Fitting a minibinder to a charged site on an ASCH domain

How does a small protein hold on to a surface that mixes charge with grease? Our target is an ASCH domain-containing protein from the Parcubacteria group. Its site sets lysines, arginines and acidic residues around a patch of nonpolar and aromatic side chains, so a binder has to replace the water around polar groups while also fitting the patch.

The target sequence is: MHKMNLQQQPFEQIRDGLKSIETRLNDEKRQSLKVGDEIEFCLNSDKSQRIDVKVLDLIKLASFEELLDTFSASDFGAKDKNDFLIRVRKIYTKEEEEKSGVLGIKIQVIP

We start from this 70-residue minibinder: NNNMTPAEKKRREKILKAERKELRGIVKRLERKLKKLKKGEERAEVEKERKETLDALDKVRNKLFQHLGL

This is the structural model for those sequences.
């Protein structure tokens, strides 16, 4: 069981099935994640609110741009591809993205 | 939290980015050391420090994900 905290909007989007793909750099730490694993998301503002999801697929690509081109921005909970890319680039450098590639984590809510 | 002013949000983002930059710098320095070290106790100690620093970097990045609404 992996555990993560979310702000209100992504939490609601996952709960409602609107956001179906999480993304991270495909770095050394991500190598422990496997299809069939479960993730518990907790709401930052109220930790009693939780969603369990199952990892359905792990999609390895060269860049976040390619990942957003392969799926729609809405799958990631984004209204705008370019805004999402600007925000994610505040977290990871281009050098790291080129070295490691990126990971799409397709999820499904477990009732 | 969710009631932060725009100024507070920008200040927190700046703090988290500075922490990320510092930790990335440490990781790069440790990786350069590892390229020069032969197998042994010193190399193992540097590799442990590298892994611990990567874990700290991952935590800061998760905070940035949360802060940026990703």
């Amino acid at each position: 069981m992996h555990k993560m905290n979310l702000q209100q909007q992504p939490f609601e989007q996952i709960r409602d099935g609107l956001k179906s793909i999480e993304t991270r750099l495909n770095d050394e730490k991500r190598q422990s994640l496997k299809v069939g694993d479960e993730i518990e998301f907790c709401l930052n503002s109220d930790k009693s609110q939780r969603i369990d999801v199952k990892v359905l697929d792990l999609i390895k690509l060269a860049s976040f741009e390619e990942l957003l081109d392969t799926f729609s921005a809405s799958d990631f909970g984004a209204k705008d591809k370019n805004d999402f890319l600007i925000r994610v680039r505040k977290i990871y450098t281009k050098e790291e993205e080129e070295k490691s590639g990126v990971l799409g984590i397709k999820i499904q809510v477990i009732p | 939290n969710n009631n932060m002013t725009p100024a507070e949000k920008k200040r927190r983002e700046k703090i988290l980015k500075a922490e990320r930059k510092e930790l990335r710098g440490i990781v790069k320095r440790l990786e350069r050391k590892l390229k020069k070290l032969k197998k042994g106790e010193e190399r193992a100690e540097v590799e442990k420090e590298r892994k611990e620093t990567l874990d700290a970097l991952d935590k800061v990045r998760n905070k940035l994900f949360q802060h940026l609404g990703l």

The binder meets the site with two helices and a short tail. Every structure and binding effect here comes from computation, with nothing measured. Each trial makes one replacement in the running best, initially the starting design.

We begin with R61K. The binder's Arg61, in helix 2, lies against the target's Ile91 and Tyr92, hydrogen-bonds to the Ile91 backbone and forms a salt bridge with Glu96. In predicted binding, the running best has a large advantage over R61K. Lysine keeps the packing and the salt bridge but loses the hydrogen bond, and the binder's Glu13 parts from the target's Lys90. The binder's Arg24 picks up the Ile91 backbone, apparently without compensating. Charge alone seems insufficient at position 61.

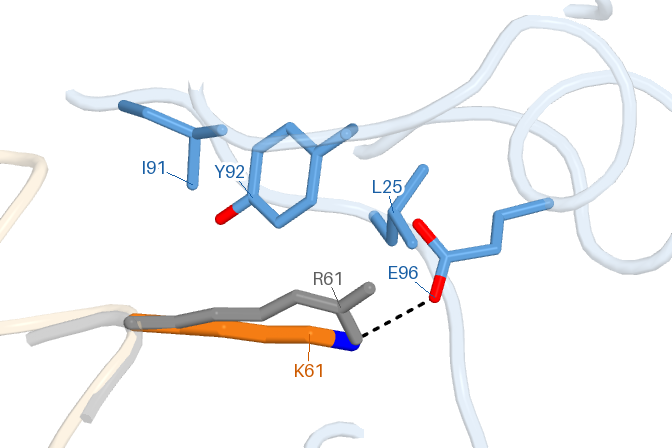
R61K beside the target's Ile91, Tyr92 and Glu96, with the old side chain gray, the new one orange and target residues blue. Each close-up shows one of several predicted models, with close polar atoms joined by dashes; the description keeps to bonds found in a majority of the models.

R24Q alters the binder's Arg24, in helix 1, which rests on the target's Glu96 and pairs with its charge. The replacement is expected to leave the complex about as strong as before, so we keep the running best. Glutamine hydrogen-bonds to Glu96 instead, suggesting that this particular salt bridge is dispensable.

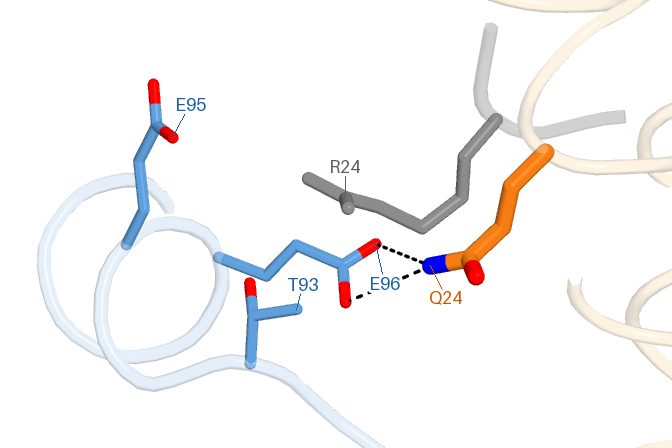
R24Q with the target's Thr93, Glu95 and Glu96.

R61M puts an uncharged chain in place of the arginine that links the target's Ile91, Tyr92 and Glu96. It makes for a worse binder in the prediction. Methionine retains only the Tyr92 contact, and the binder's Glu13, Lys17 and Arg20 all let go of the target's Lys90. Arginine's polar end may help position both helices.

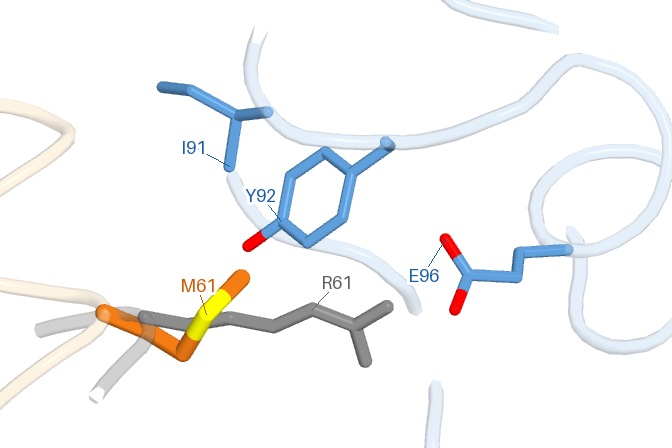
R61M with the target's Ile91, Tyr92 and Glu96.

Next comes D58G. The binder's Asp58, in helix 2, sits against the target's Lys29 and forms a salt bridge with Arg30. With D58G in place, predicted binding falls sharply. Glycine makes no lasting contact, and the binder's nearby Asp55 loses its bridge to Lys29. Removing an acid from this basic patch is probably costly, and glycine may also loosen the helix.

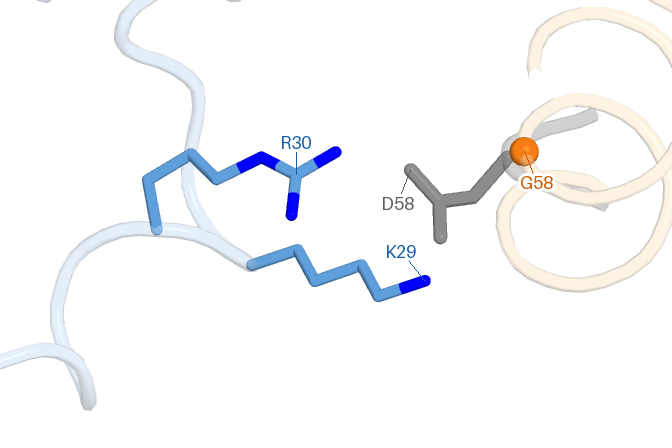
D58G with the target's Lys29 and Arg30.

L54M changes a binder leucine in helix 2 that only grazes the target's Glu28. Between L54M and the running best, computed binding is roughly a tie, and leucine stays. Methionine finds no stable partner, so this position probably contributes little to the interface.

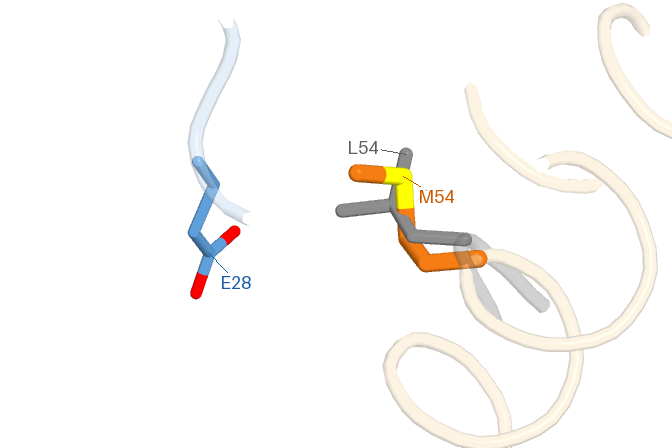
L54M with the target's Glu28.

A turn earlier, R50H replaces the binder's Arg50, which forms a salt bridge with that same Glu28. We expect this to weaken the complex. Histidine makes no persistent contact with the target. Being shorter and mostly neutral, it likely lacks both the reach and the charge that the glutamate calls for.

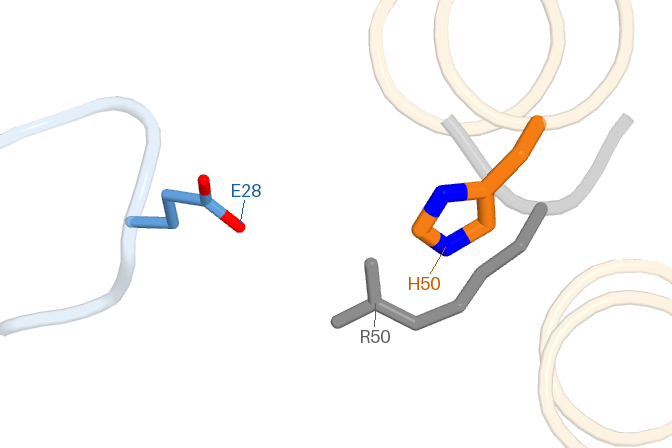
R50H with the target's Glu28.

D58P returns to the binder's aspartate facing the target's Lys29 and Arg30. Against the target, it makes for a far worse binder by prediction. The variant cannot be placed reliably, so we have no contacts to read. Like glycine, proline removes the charge and suits a helix poorly, and these trials cannot separate the two effects.

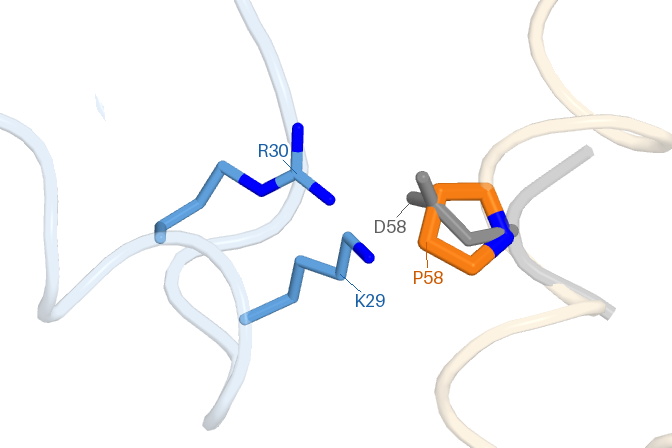
D58P, overlaid on the earlier design's pose, with the target's Lys29 and Arg30.

R61Q offers a neutral amide where the binder's arginine engages the target's Ile91, Tyr92 and Glu96. With it in place, modelled binding drops steeply. Glutamine merely brushes Tyr92, and helix 1 again loses its hold on the target's Lys90. Taken with lysine and methionine, this suggests that the site needs arginine's combination of length, charge and hydrogen bonding.

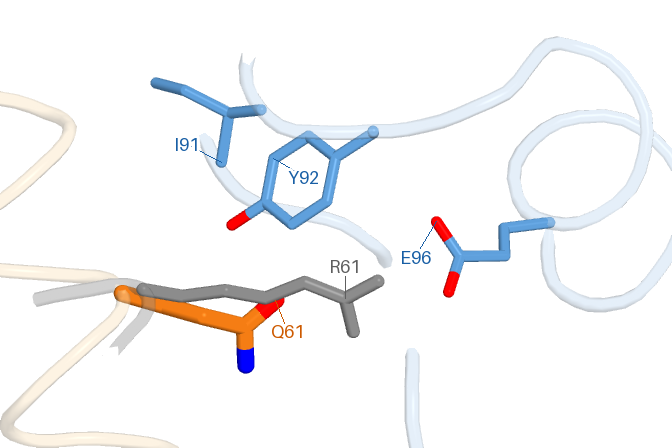
R61Q with the target's Ile91, Tyr92 and Glu96.

Now to the tail, with L70V. The binder's Leu70 nestles against the target's Phe84, Arg87 and Val88. The predicted advantage goes to the running best, by a wide margin. Yet valine touches those same residues and adds Ile91, while the binder's Arg61 gains a salt bridge with the target's Asp27. The contacts do not explain the loss, though the shorter, branched side chain may fit less well.

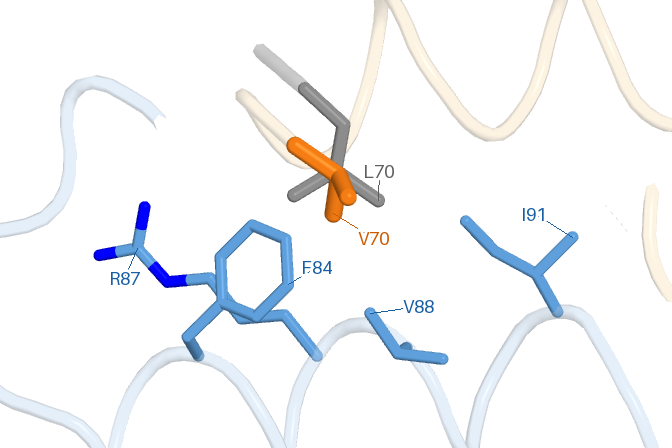
L70V with the target's Phe84, Arg87, Val88 and Ile91.

L70E puts an acid in place of that leucine on the target's Phe84, Arg87 and Val88. It is expected to weaken the complex greatly. No dependable pose emerges. A carboxylate is plausibly hard to accommodate beside nonpolar side chains, even with an arginine nearby, and the valine result suggests that shape matters too.

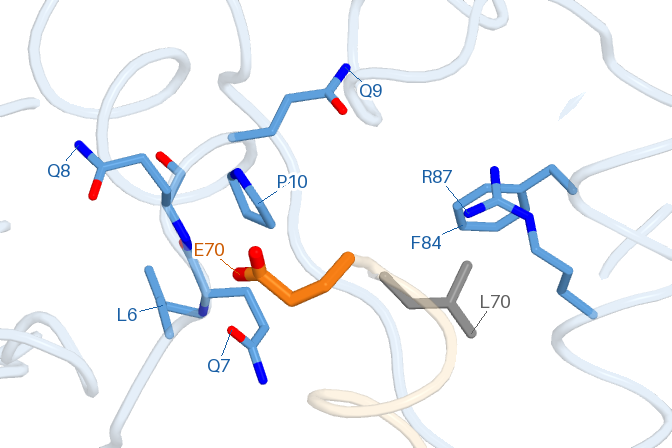
L70E, overlaid on the earlier design's pose, with the target's Leu6 through Pro10, Phe84 and Arg87.

K17W replaces the binder's Lys17, in helix 1, which leans on the target's Lys90. The computed result is an essentially unchanged binder, and lysine stays. Tryptophan covers both Lys90 and Ile91, but the binder's Glu13 and Leu68 lose touch with Lys90, and its Gln66 trades the target's Asn44 for the Gln7 backbone. Gains and losses may simply cancel.

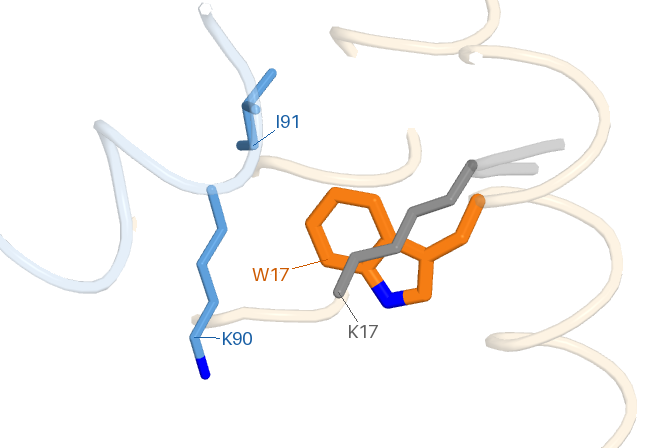
K17W with the target's Lys90 and Ile91.

R20Y acts a turn further along, where the binder's Arg20 hydrogen-bonds to the backbone of the target's Lys90. With R20Y in place, predicted binding falls a long way. Tyrosine bonds to the target's Glu96 instead, and the binder's Arg61 gains a bridge to Asp27. Neither appears to make up for the backbone bond, which a flexible arginine is probably better shaped to supply.

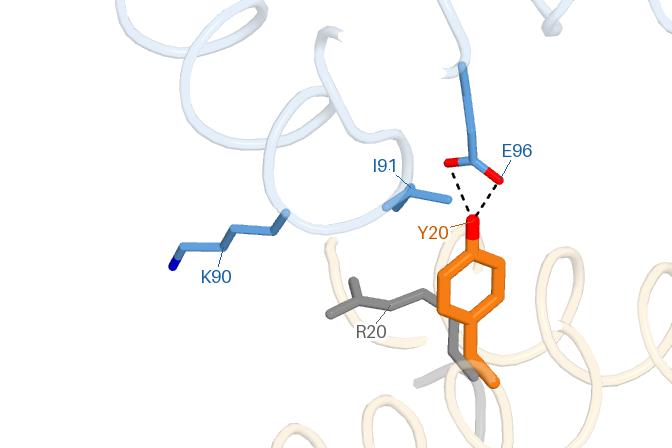
R20Y with the target's Lys90, Ile91 and Glu96.

L64Q changes the binder's Leu64, in helix 2, which lies against the target's Ile91. Comparing predicted binding, the advantage goes to the variant, and it becomes the running best. Glutamine preserves the Ile91 contact and adds a hydrogen bond to the target's Lys90 backbone. Elsewhere, the binder's Lys51 pairs with the target's Glu28, while its Lys17 leaves Lys90. Glutamine likely helps because its stem can pack while its amide satisfies a backbone group that leucine cannot.

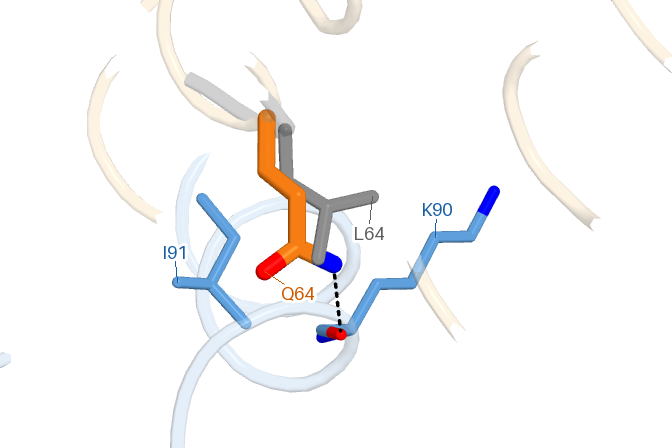
L64Q with the target's Lys90 and Ile91.

With Gln64 carried forward, R24V revisits the binder's arginine that touches and pairs with the target's Glu96. It is expected to leave the complex about level with the running best, and is not adopted. Valine hardly reaches Glu96. As with glutamine here, the salt bridge seems expendable, perhaps because the binder's Arg61 also serves that glutamate.

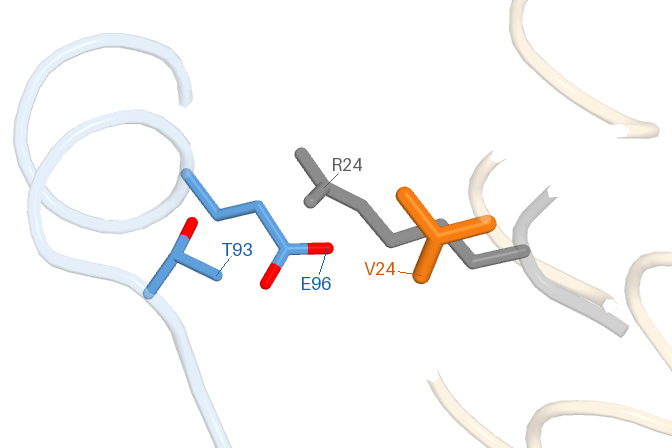
R24V with the target's Thr93 and Glu96.

R61K now enters the design containing Gln64, where Arg61 still contacts the target's Ile91, Tyr92 and Glu96. It makes for a far worse predicted binder. This time the complex has no trustworthy arrangement to inspect. The new backbone bond from Gln64 does not seem to stand in for what arginine provides.

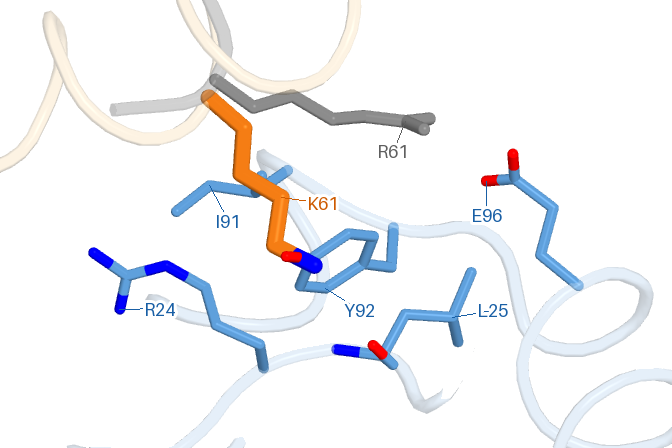
R61K, overlaid on the earlier design's pose, with the target's Arg24, Ile91, Tyr92 and Glu96.

N62E changes the binder's Asn62, in helix 2, which hydrogen-bonds to the target's own Arg24, a strand residue. With N62E in place, predicted binding rises, and this variant becomes the running best. Glutamate turns the contact into a salt bridge. A full negative charge probably complements that arginine better than a neutral amide does.

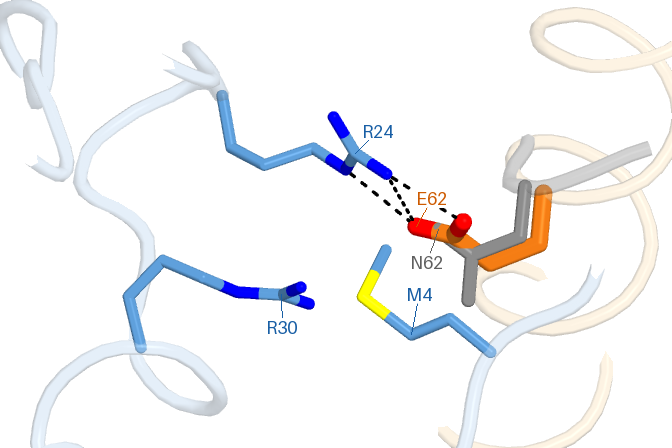
N62E with the target's Met4, Arg24 and Arg30.

With both Gln64 and Glu62 present, R61K again replaces the arginine that meets the target's Ile91, Tyr92 and Glu96. The running best has the advantage in predicted binding, and arginine stays. Lysine keeps the packing and the Glu96 bridge, and the binder's Glu62 gains a bridge to the target's Arg30, but the bond to the Ile91 backbone is missing. The penalty is milder than before, though it again points to a need for arginine's branched, hydrogen-bonding tip.

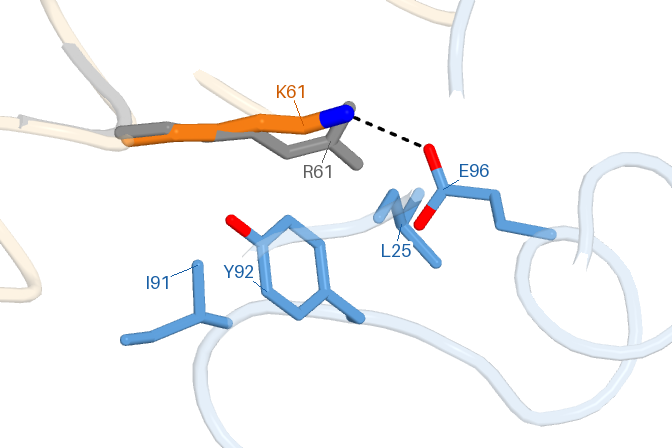
R61K with the target's Leu25, Ile91, Tyr92 and Glu96.

The best design overall carries L64Q and N62E. It is predicted to bind better than the starting design, and its interface is modelled with confidence.

Its sequence is: NNNMTPAEKKRREKILKAERKELRGIVKRLERKLKKLKKGEERAEVEKERKETLDALDKVREKQFQHLGL

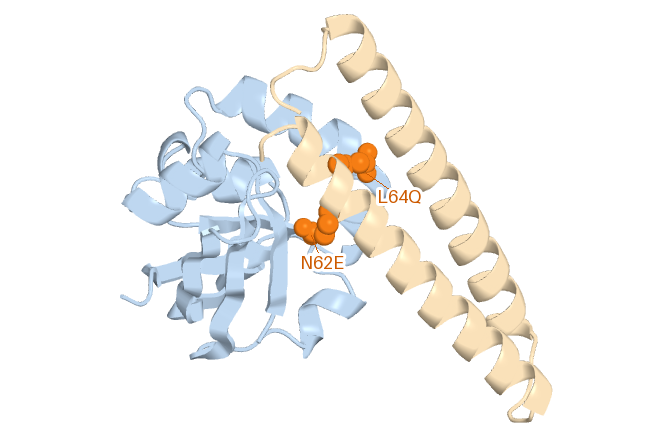
The whole final complex, with the target pale blue, the binder pale orange and the side chains that differ from the start as orange spheres.

So what does this target want? The predictions favor hydrogen bonds to its backbone at Lys90 and Ile91, supplied by arginines at binder positions 20 and 61 and glutamine at 64. Arg61 also packs against the target's Ile91 and Tyr92 and pairs with Glu96, and lysine, methionine and glutamine all fall short of it.

Around that center, the predictions favor matching charges: aspartate at binder position 58 for the target's Lys29 and Arg30, glutamate at 62 for its Arg24, and arginine at 50 for its Glu28. At 70 they favor leucine against the target's Phe84, Arg87 and Val88. The binder's Phe65 and Leu68 also cover the target's Ile91, but their contributions are untested. Binder positions 17, 24 and 54 tolerate the replacements tried, with no clear gain.

The predictions argue against giving up Arg61, and against tyrosine at 20, histidine at 50, glycine or proline at 58, and valine or glutamate at 70. They favor polar groups that meet a specific partner while the nonpolar fit is preserved.